User: How does this 77-residue minibinder sit on its target, a type-1 domain of human thyroglobulin?

Target: LSFCQLQKQQILLSGYINSTDTSYLPQCQDSGDYAPVQCDVQQVQCWCVDAEGMEVYGTRQLGRPKRC

Starting design: SARAIILSIAIGAFQDLVQAARTMTEEEARRRYREIERGLFDEVRRNGSEEDVRTLEEFMRPIRRIFRRMIARRFGN

This is the structural model for those sequences.
């Protein structure tokens, strides 16, 4: 179990319990690492992440960035 | 549930550390990590069951792994 998968599990459990807005669910690669591009659930905004899944400052935009 | 609460606390503490570590030395980041880990286990031992301690152990394995990778990437070779 990777950290990306663990965070995904946390969000799913919290979203079902607390009725909070779950606008973001981490996208994990088959390896378990974060996908380099993350998008909100509606796929309106996307951003780049580092290896720890933290947003790379200045990369949040409408639609997917071409390169991270 | 206790599992969900423990997971949320562990992930939140680690994410806060990742952000704060952007301005720390390697020594500071490792010290802060040990403080967080010790504090989490102390609280669960004080307020929870043996099962809750085992649950925290389960979640801390991938957290420790990604922390070590972060340290190696940011400060090591």
């Amino acid at each position: 179990l990777s950290f990306c998968q663990l965070q995904k599990q946390q969000i799913l459990l919290s979203g079902y319990i607390n009725s909070t807005d779950t606008s973001y669910l981490p996208q994990c690669q088959d390896s378990g690492d974060y996908a380099p591009v993350q998008c909100d659930v509606q796929q309106v905004q996307c951003w780049c992440v580092d290896a720890e899944g933290m947003e790379v400052y200045g990369t949040r935009q409408l639609g997917r960035p071409k390169r991270c | 549930s206790a599992r969900a609460i423990i997971l949320s606390i562990a992930i939140g503490a680690f994410q806060d550390l990742v952000q704060a570590a952007r301005t720390m030395t390697e020594e500071e980041a490792r010290r802060r990590y040990r403080e967080i880990e010790r504090g989490l286990f102390d609280e669960v031992r004080r307020n929870g069951s043996e099962e809750d301690v085992r649950t925290l152990e389960e979640f801390m394995r991938p957290i420790r792994r990604i922390f070590r990778r972060m340290i190696a990437r940011r400060f090591g070779n």

Model: It uses its first and third helices. Binder L7, I11, F14, F59, I63 and I66 gather around target F3 and L6, while V18 lies against target E52 and M54. Binder arginines form salt bridges with target D33, D50 and E52. All structures and binding effects here are computed estimates, untested by experiment.

User: What does the first trial, F59T with R65V, do?

Model: Binder F59 rests on target L6, and R65 hydrogen-bonds to the backbone of target L1. The pair ranks better and becomes the running best. T59 only grazes target L6, V65 has no lasting contact, and binder S8 now meets target Q10. Removing the bulky ring may let the helices settle, but neither mutation is tested alone.

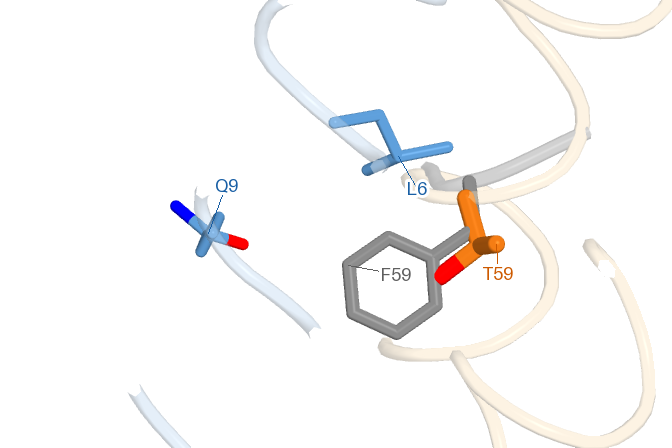
F59T beside target L6 and Q9, with the old side chain gray, the new one orange and target residues blue. In every panel, a dashed line is a polar contact in that particular model; the discussion ignores those that don't recur across predictions.

User: What about R3Q with I11S?

Model: Binder R3 hydrogen-bonds to target Q9 and touches L13, while I11 nestles among target F3, L6, Q7 and Q10. Predicted affinity is far lower, and no reliable binding arrangement emerges. A small polar serine probably leaves the hydrophobic patch poorly covered, though R3Q may contribute.

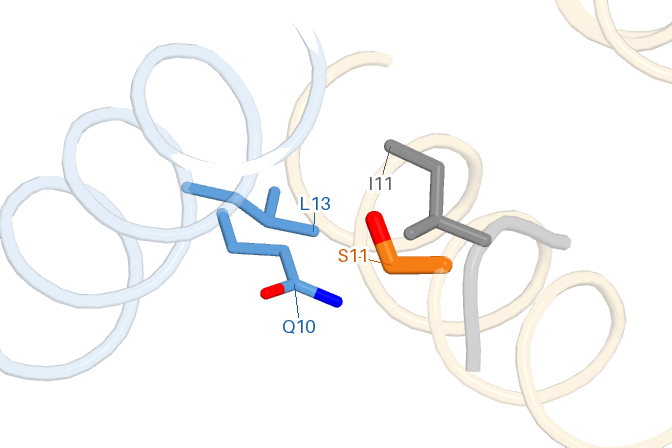
I11S with target Q10 and L13, the old binder overlaid on the new pose.

User: And A4V alone?

Model: Binder A4 sits against target L13. Valine ranks worse. It reaches target L13 and S14, and binder Q15 gains target M54, but binder R3 loses target L13 and binder L7 loses target Q9. The branched side chain may nudge its neighbors out of place.

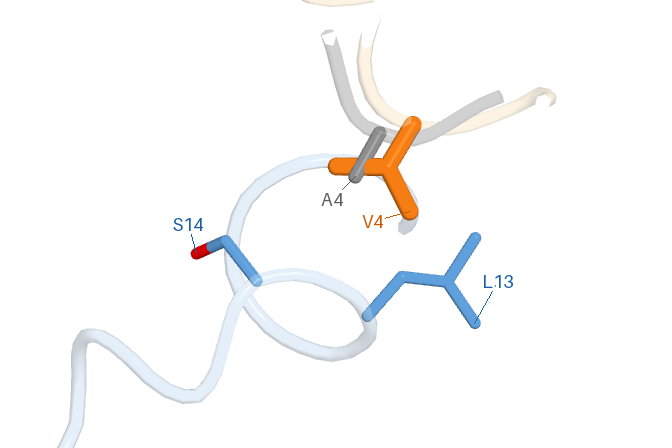
A4V beside target L13 and S14.

User: How do R3S, I11L and R73N fare together?

Model: Binder R3 contacts target Q9 and L13, I11 covers the patch around target F3 and L6, and R73 pairs with target E52. The calculation strongly disfavors the set, leaving the binder's placement uncertain. Leucine's different shape or the removal of two positive charges could be responsible.

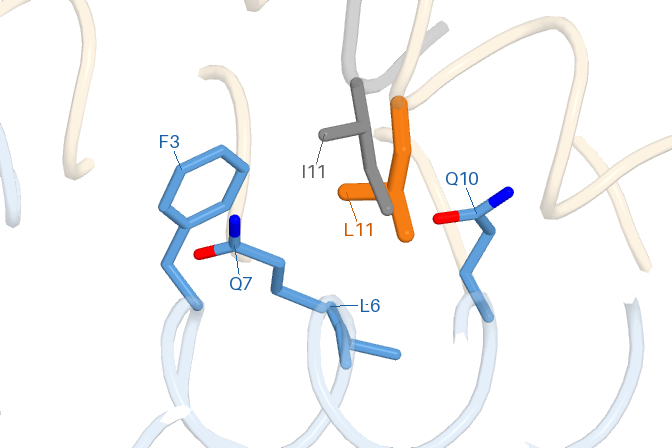
I11L among target F3, L6, Q7 and Q10.

User: What happens with S8H, I11T and I63V?

Model: Binder S8 touches target Q10, and both isoleucines contact target F3 and L6. This trial ranks far worse, with no dependable pose. Shrinking both isoleucines plausibly hollows out the hydrophobic center, and histidine may add crowding.

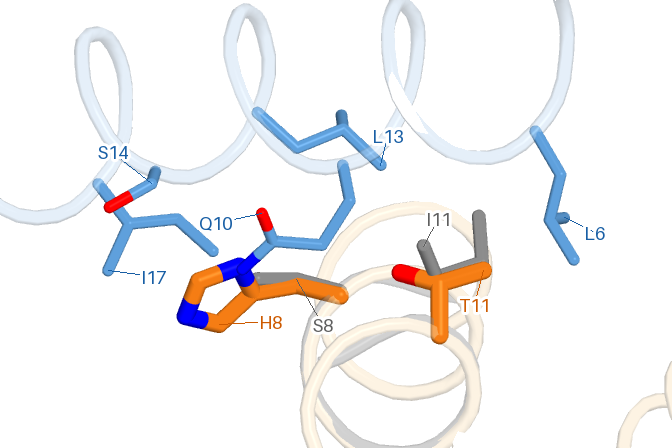
I11T and S8H with target L6, Q10, L13, S14 and I17, the old binder overlaid on the new pose.

User: What does Q15R do?

Model: Binder Q15 only brushes target F3, Q7 and M54. The mutation is predicted to be slightly helpful and joins the running best. R15 lies against target M54, and binder R22 regains its starting salt bridge to target D50. Arginine's long stem likely suits methionine, and its charge may suit the acidic loop.

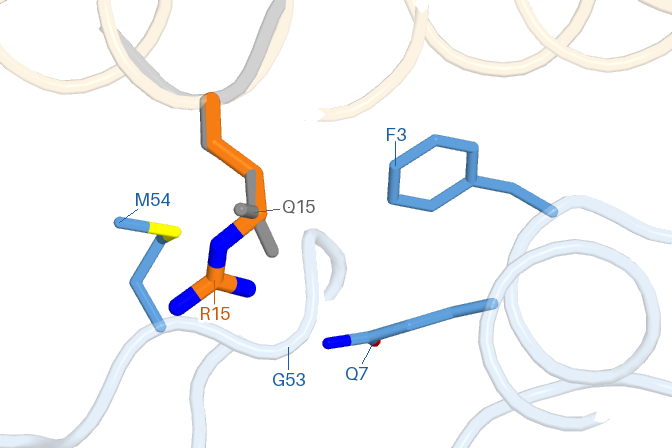
Q15R near target F3, Q7, G53 and M54.

User: And T59A?

Model: Binder T59 makes only glancing contact with target L6. Alanine is predicted to be harmless, ranking about the same, so the running best keeps threonine. A59 rests on target L6, but the salt bridges from binder R22 and R74 to target D50 and E52 drop out. The gain and losses may cancel.

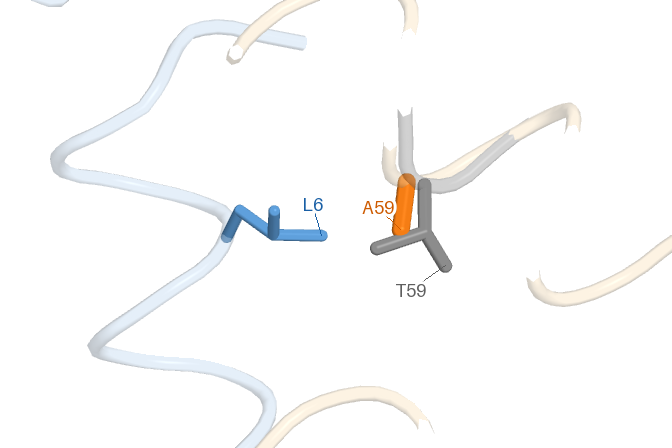
T59A beside target L6.

User: How about I11V with Q19R?

Model: Binder I11 touches target F3, L6, Q7 and Q10, and Q19 touches target M54. Predicted affinity is lower. R19 keeps its partner, but V11 no longer reaches target Q10, and binder R22 loses target D50. New contacts from binder R15, T59 and P62 apparently fail to compensate.

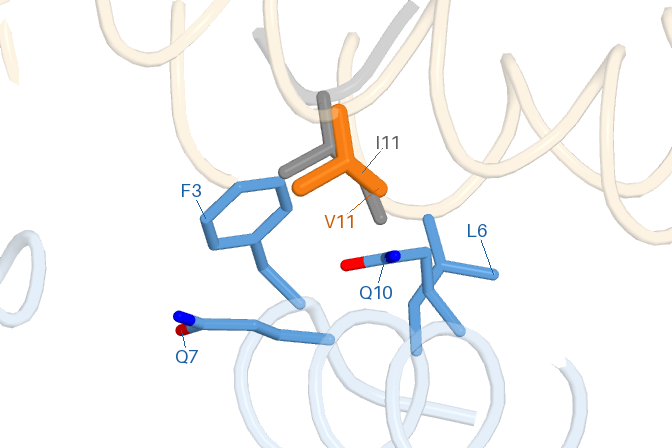
I11V among target F3, L6, Q7 and Q10.

User: What comes of L7Y with R22V?

Model: Binder L7 lies across target L6, Q9 and Q10, while R22 pairs with target D50. Together they are predicted to be very harmful, and the model finds no convincing fit. Tyrosine may be too large for this spot, and valine cannot form a salt bridge.

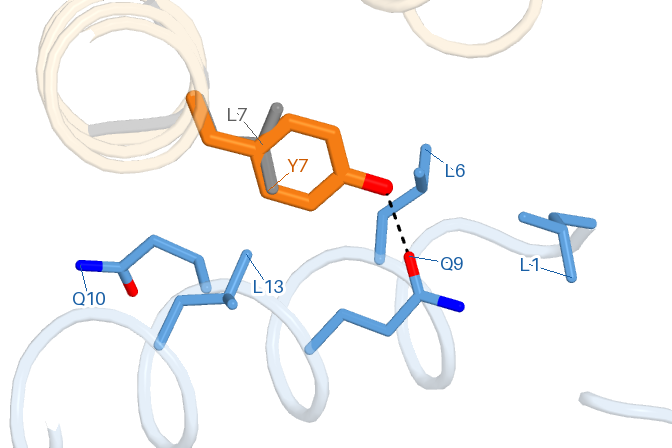
L7Y with target L1, L6, Q9, Q10 and L13.

User: And S8K with R69N?

Model: Binder S8 meets target Q10, and R69 forms a salt bridge with target D33. The calculation disfavors this pair. K8 still touches target Q10, but N69 has no steady partner. The lost charge pair may explain the drop, even though binder R73 and R74 pick up target A51 and D50, respectively.

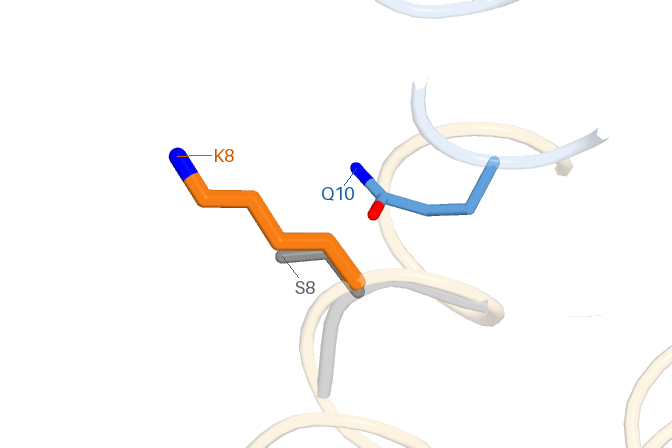
S8K beside target Q10.

User: What about F14V with V18N?

Model: Binder F14 leans on target F3, and V18 on target E52 and M54. The variant ranks far worse and cannot be placed with confidence. Removing an aromatic ring while making a nearby position polar probably weakens the hydrophobic face.

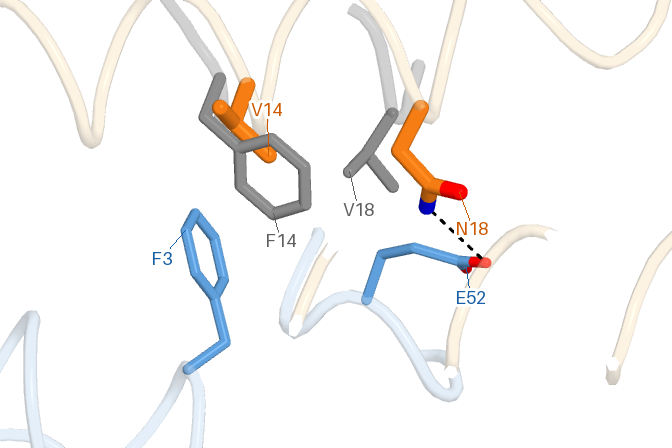
V18N and F14V with target F3 and E52, the old binder overlaid on the new pose.

User: How does A4L with F14Y compare?

Model: In the running best, A4 just skims target Q10 and L13, and F14 contacts target F3. Predicted affinity is much lower. L4 reaches target Q10, L13 and S14, Y14 stays on target F3, and binder S8 gains a hydrogen bond to target Q10. However, binder R3 loses target Q9 and L13, and binder L7 loses target L6. This echoes A4V and suggests crowding at position 4, although tyrosine's hydroxyl could also carry a cost.

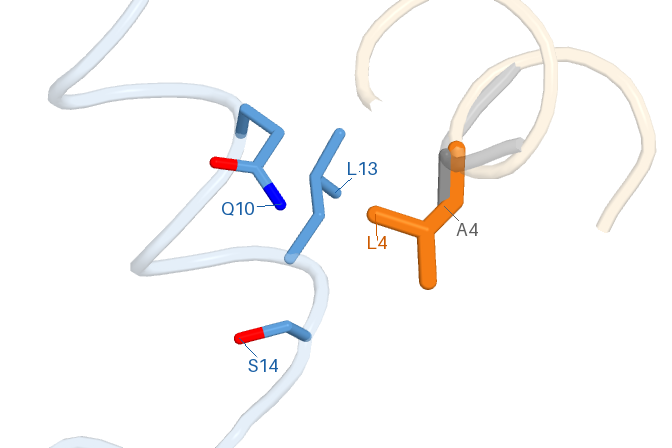
A4L beside target Q10, L13 and S14.

User: What do R3K, T23S and T59A do together?

Model: Binder R3 hydrogen-bonds to target Q9 and touches L13, T23 has no steady contact, and T59 grazes target L6. The combination ranks slightly better and becomes the running best. K3 keeps target L13 without the hydrogen bond, S23 stays off the interface, and A59 meets target L6. T59A alone is neutral, and these contacts do not clearly explain the gain.

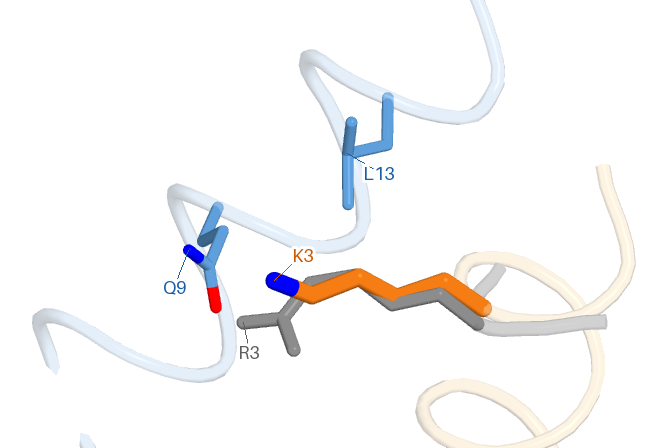
R3K beside target Q9 and L13.

User: And S8T, I11V and P62I?

Model: Binder S8 touches target Q10, I11 spans target F3, L6, Q7 and Q10, and P62 rests on target S2 and L6. Predicted affinity is essentially unchanged, so the running best stands. V11 again loses target Q10, and binder R69 loses target D33. Meanwhile T8 hydrogen-bonds to target Q10 and S14, and I62 adds target L1 and F3, perhaps offsetting those losses.

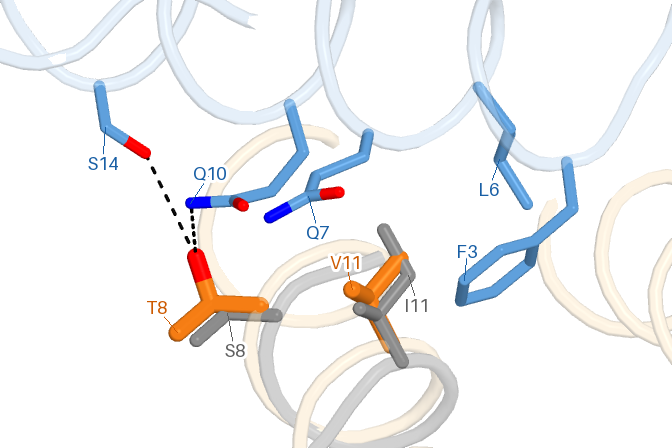
I11V and S8T with target F3, L6, Q7, Q10 and S14.

User: What about L7I, S8Q and A59V?

Model: Binder L7 contacts target L6, Q9 and Q10, S8 shares target Q10, and A59 shares target L6. The set is strongly disfavored by the calculation, with no trustworthy pose. Isoleucine and valine branch close to the backbone and may fit poorly around target L6, though the longer glutamine could also interfere.

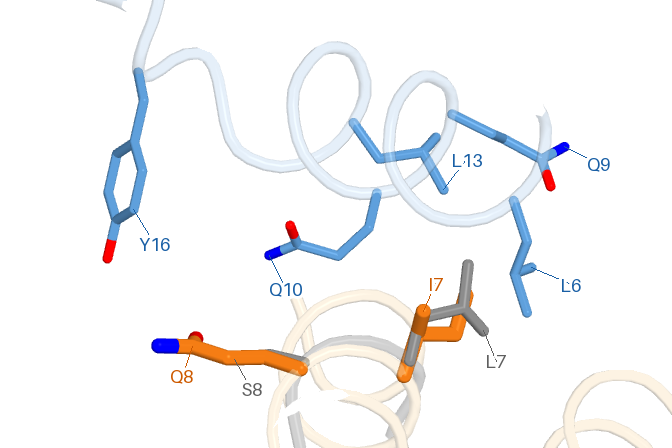
L7I and S8Q with target L6, Q9, Q10, L13 and Y16.

User: Which design ranks best overall?

Model: The one carrying R3K, Q15R, T23S, F59A and R65V: SAKAIILSIAIGAFRDLVQAARSMTEEEARRRYREIERGLFDEVRRNGSEEDVRTLEEAMRPIRVIFRRMIARRFGN

It ranks far better than the start, and its interface is predicted with confidence.

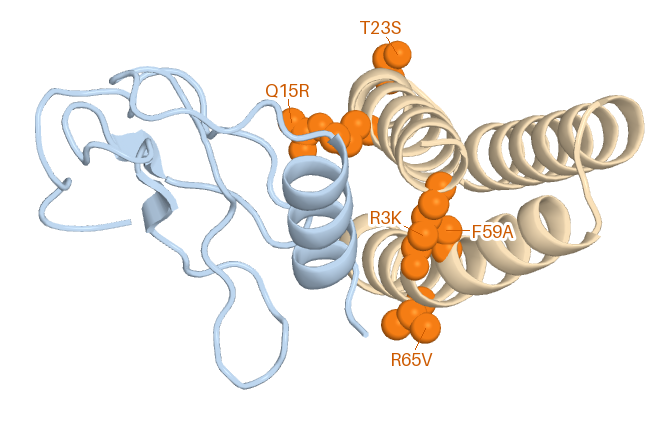
The whole final complex, with the target pale blue, the binder pale orange and side chains that differ from the start as orange spheres.

User: What does this target want from a binder?

Model: The predictions favor a closely fitted hydrophobic face around target F3 and L6, built from binder L7, I11, F14, I63 and I66. Beside it, they favor binder R15, V18 and Q19 against target M54, with arginines at 22, 69 and 73 pairing with target D50, D33 and E52. Small side chains suit binder positions 4 and 59, and lysine or arginine at 3 can lie along target L13.

They argue against extra bulk at position 4 and, less certainly because those mutations come in groups, against polar residues at 11 or 18, replacing L7 or F14, and removing the arginines that face the target's acids. Even similar hydrophobic residues may not be interchangeable: at position 11, valine is tolerated in one combination, but isoleucine remains the best-supported choice.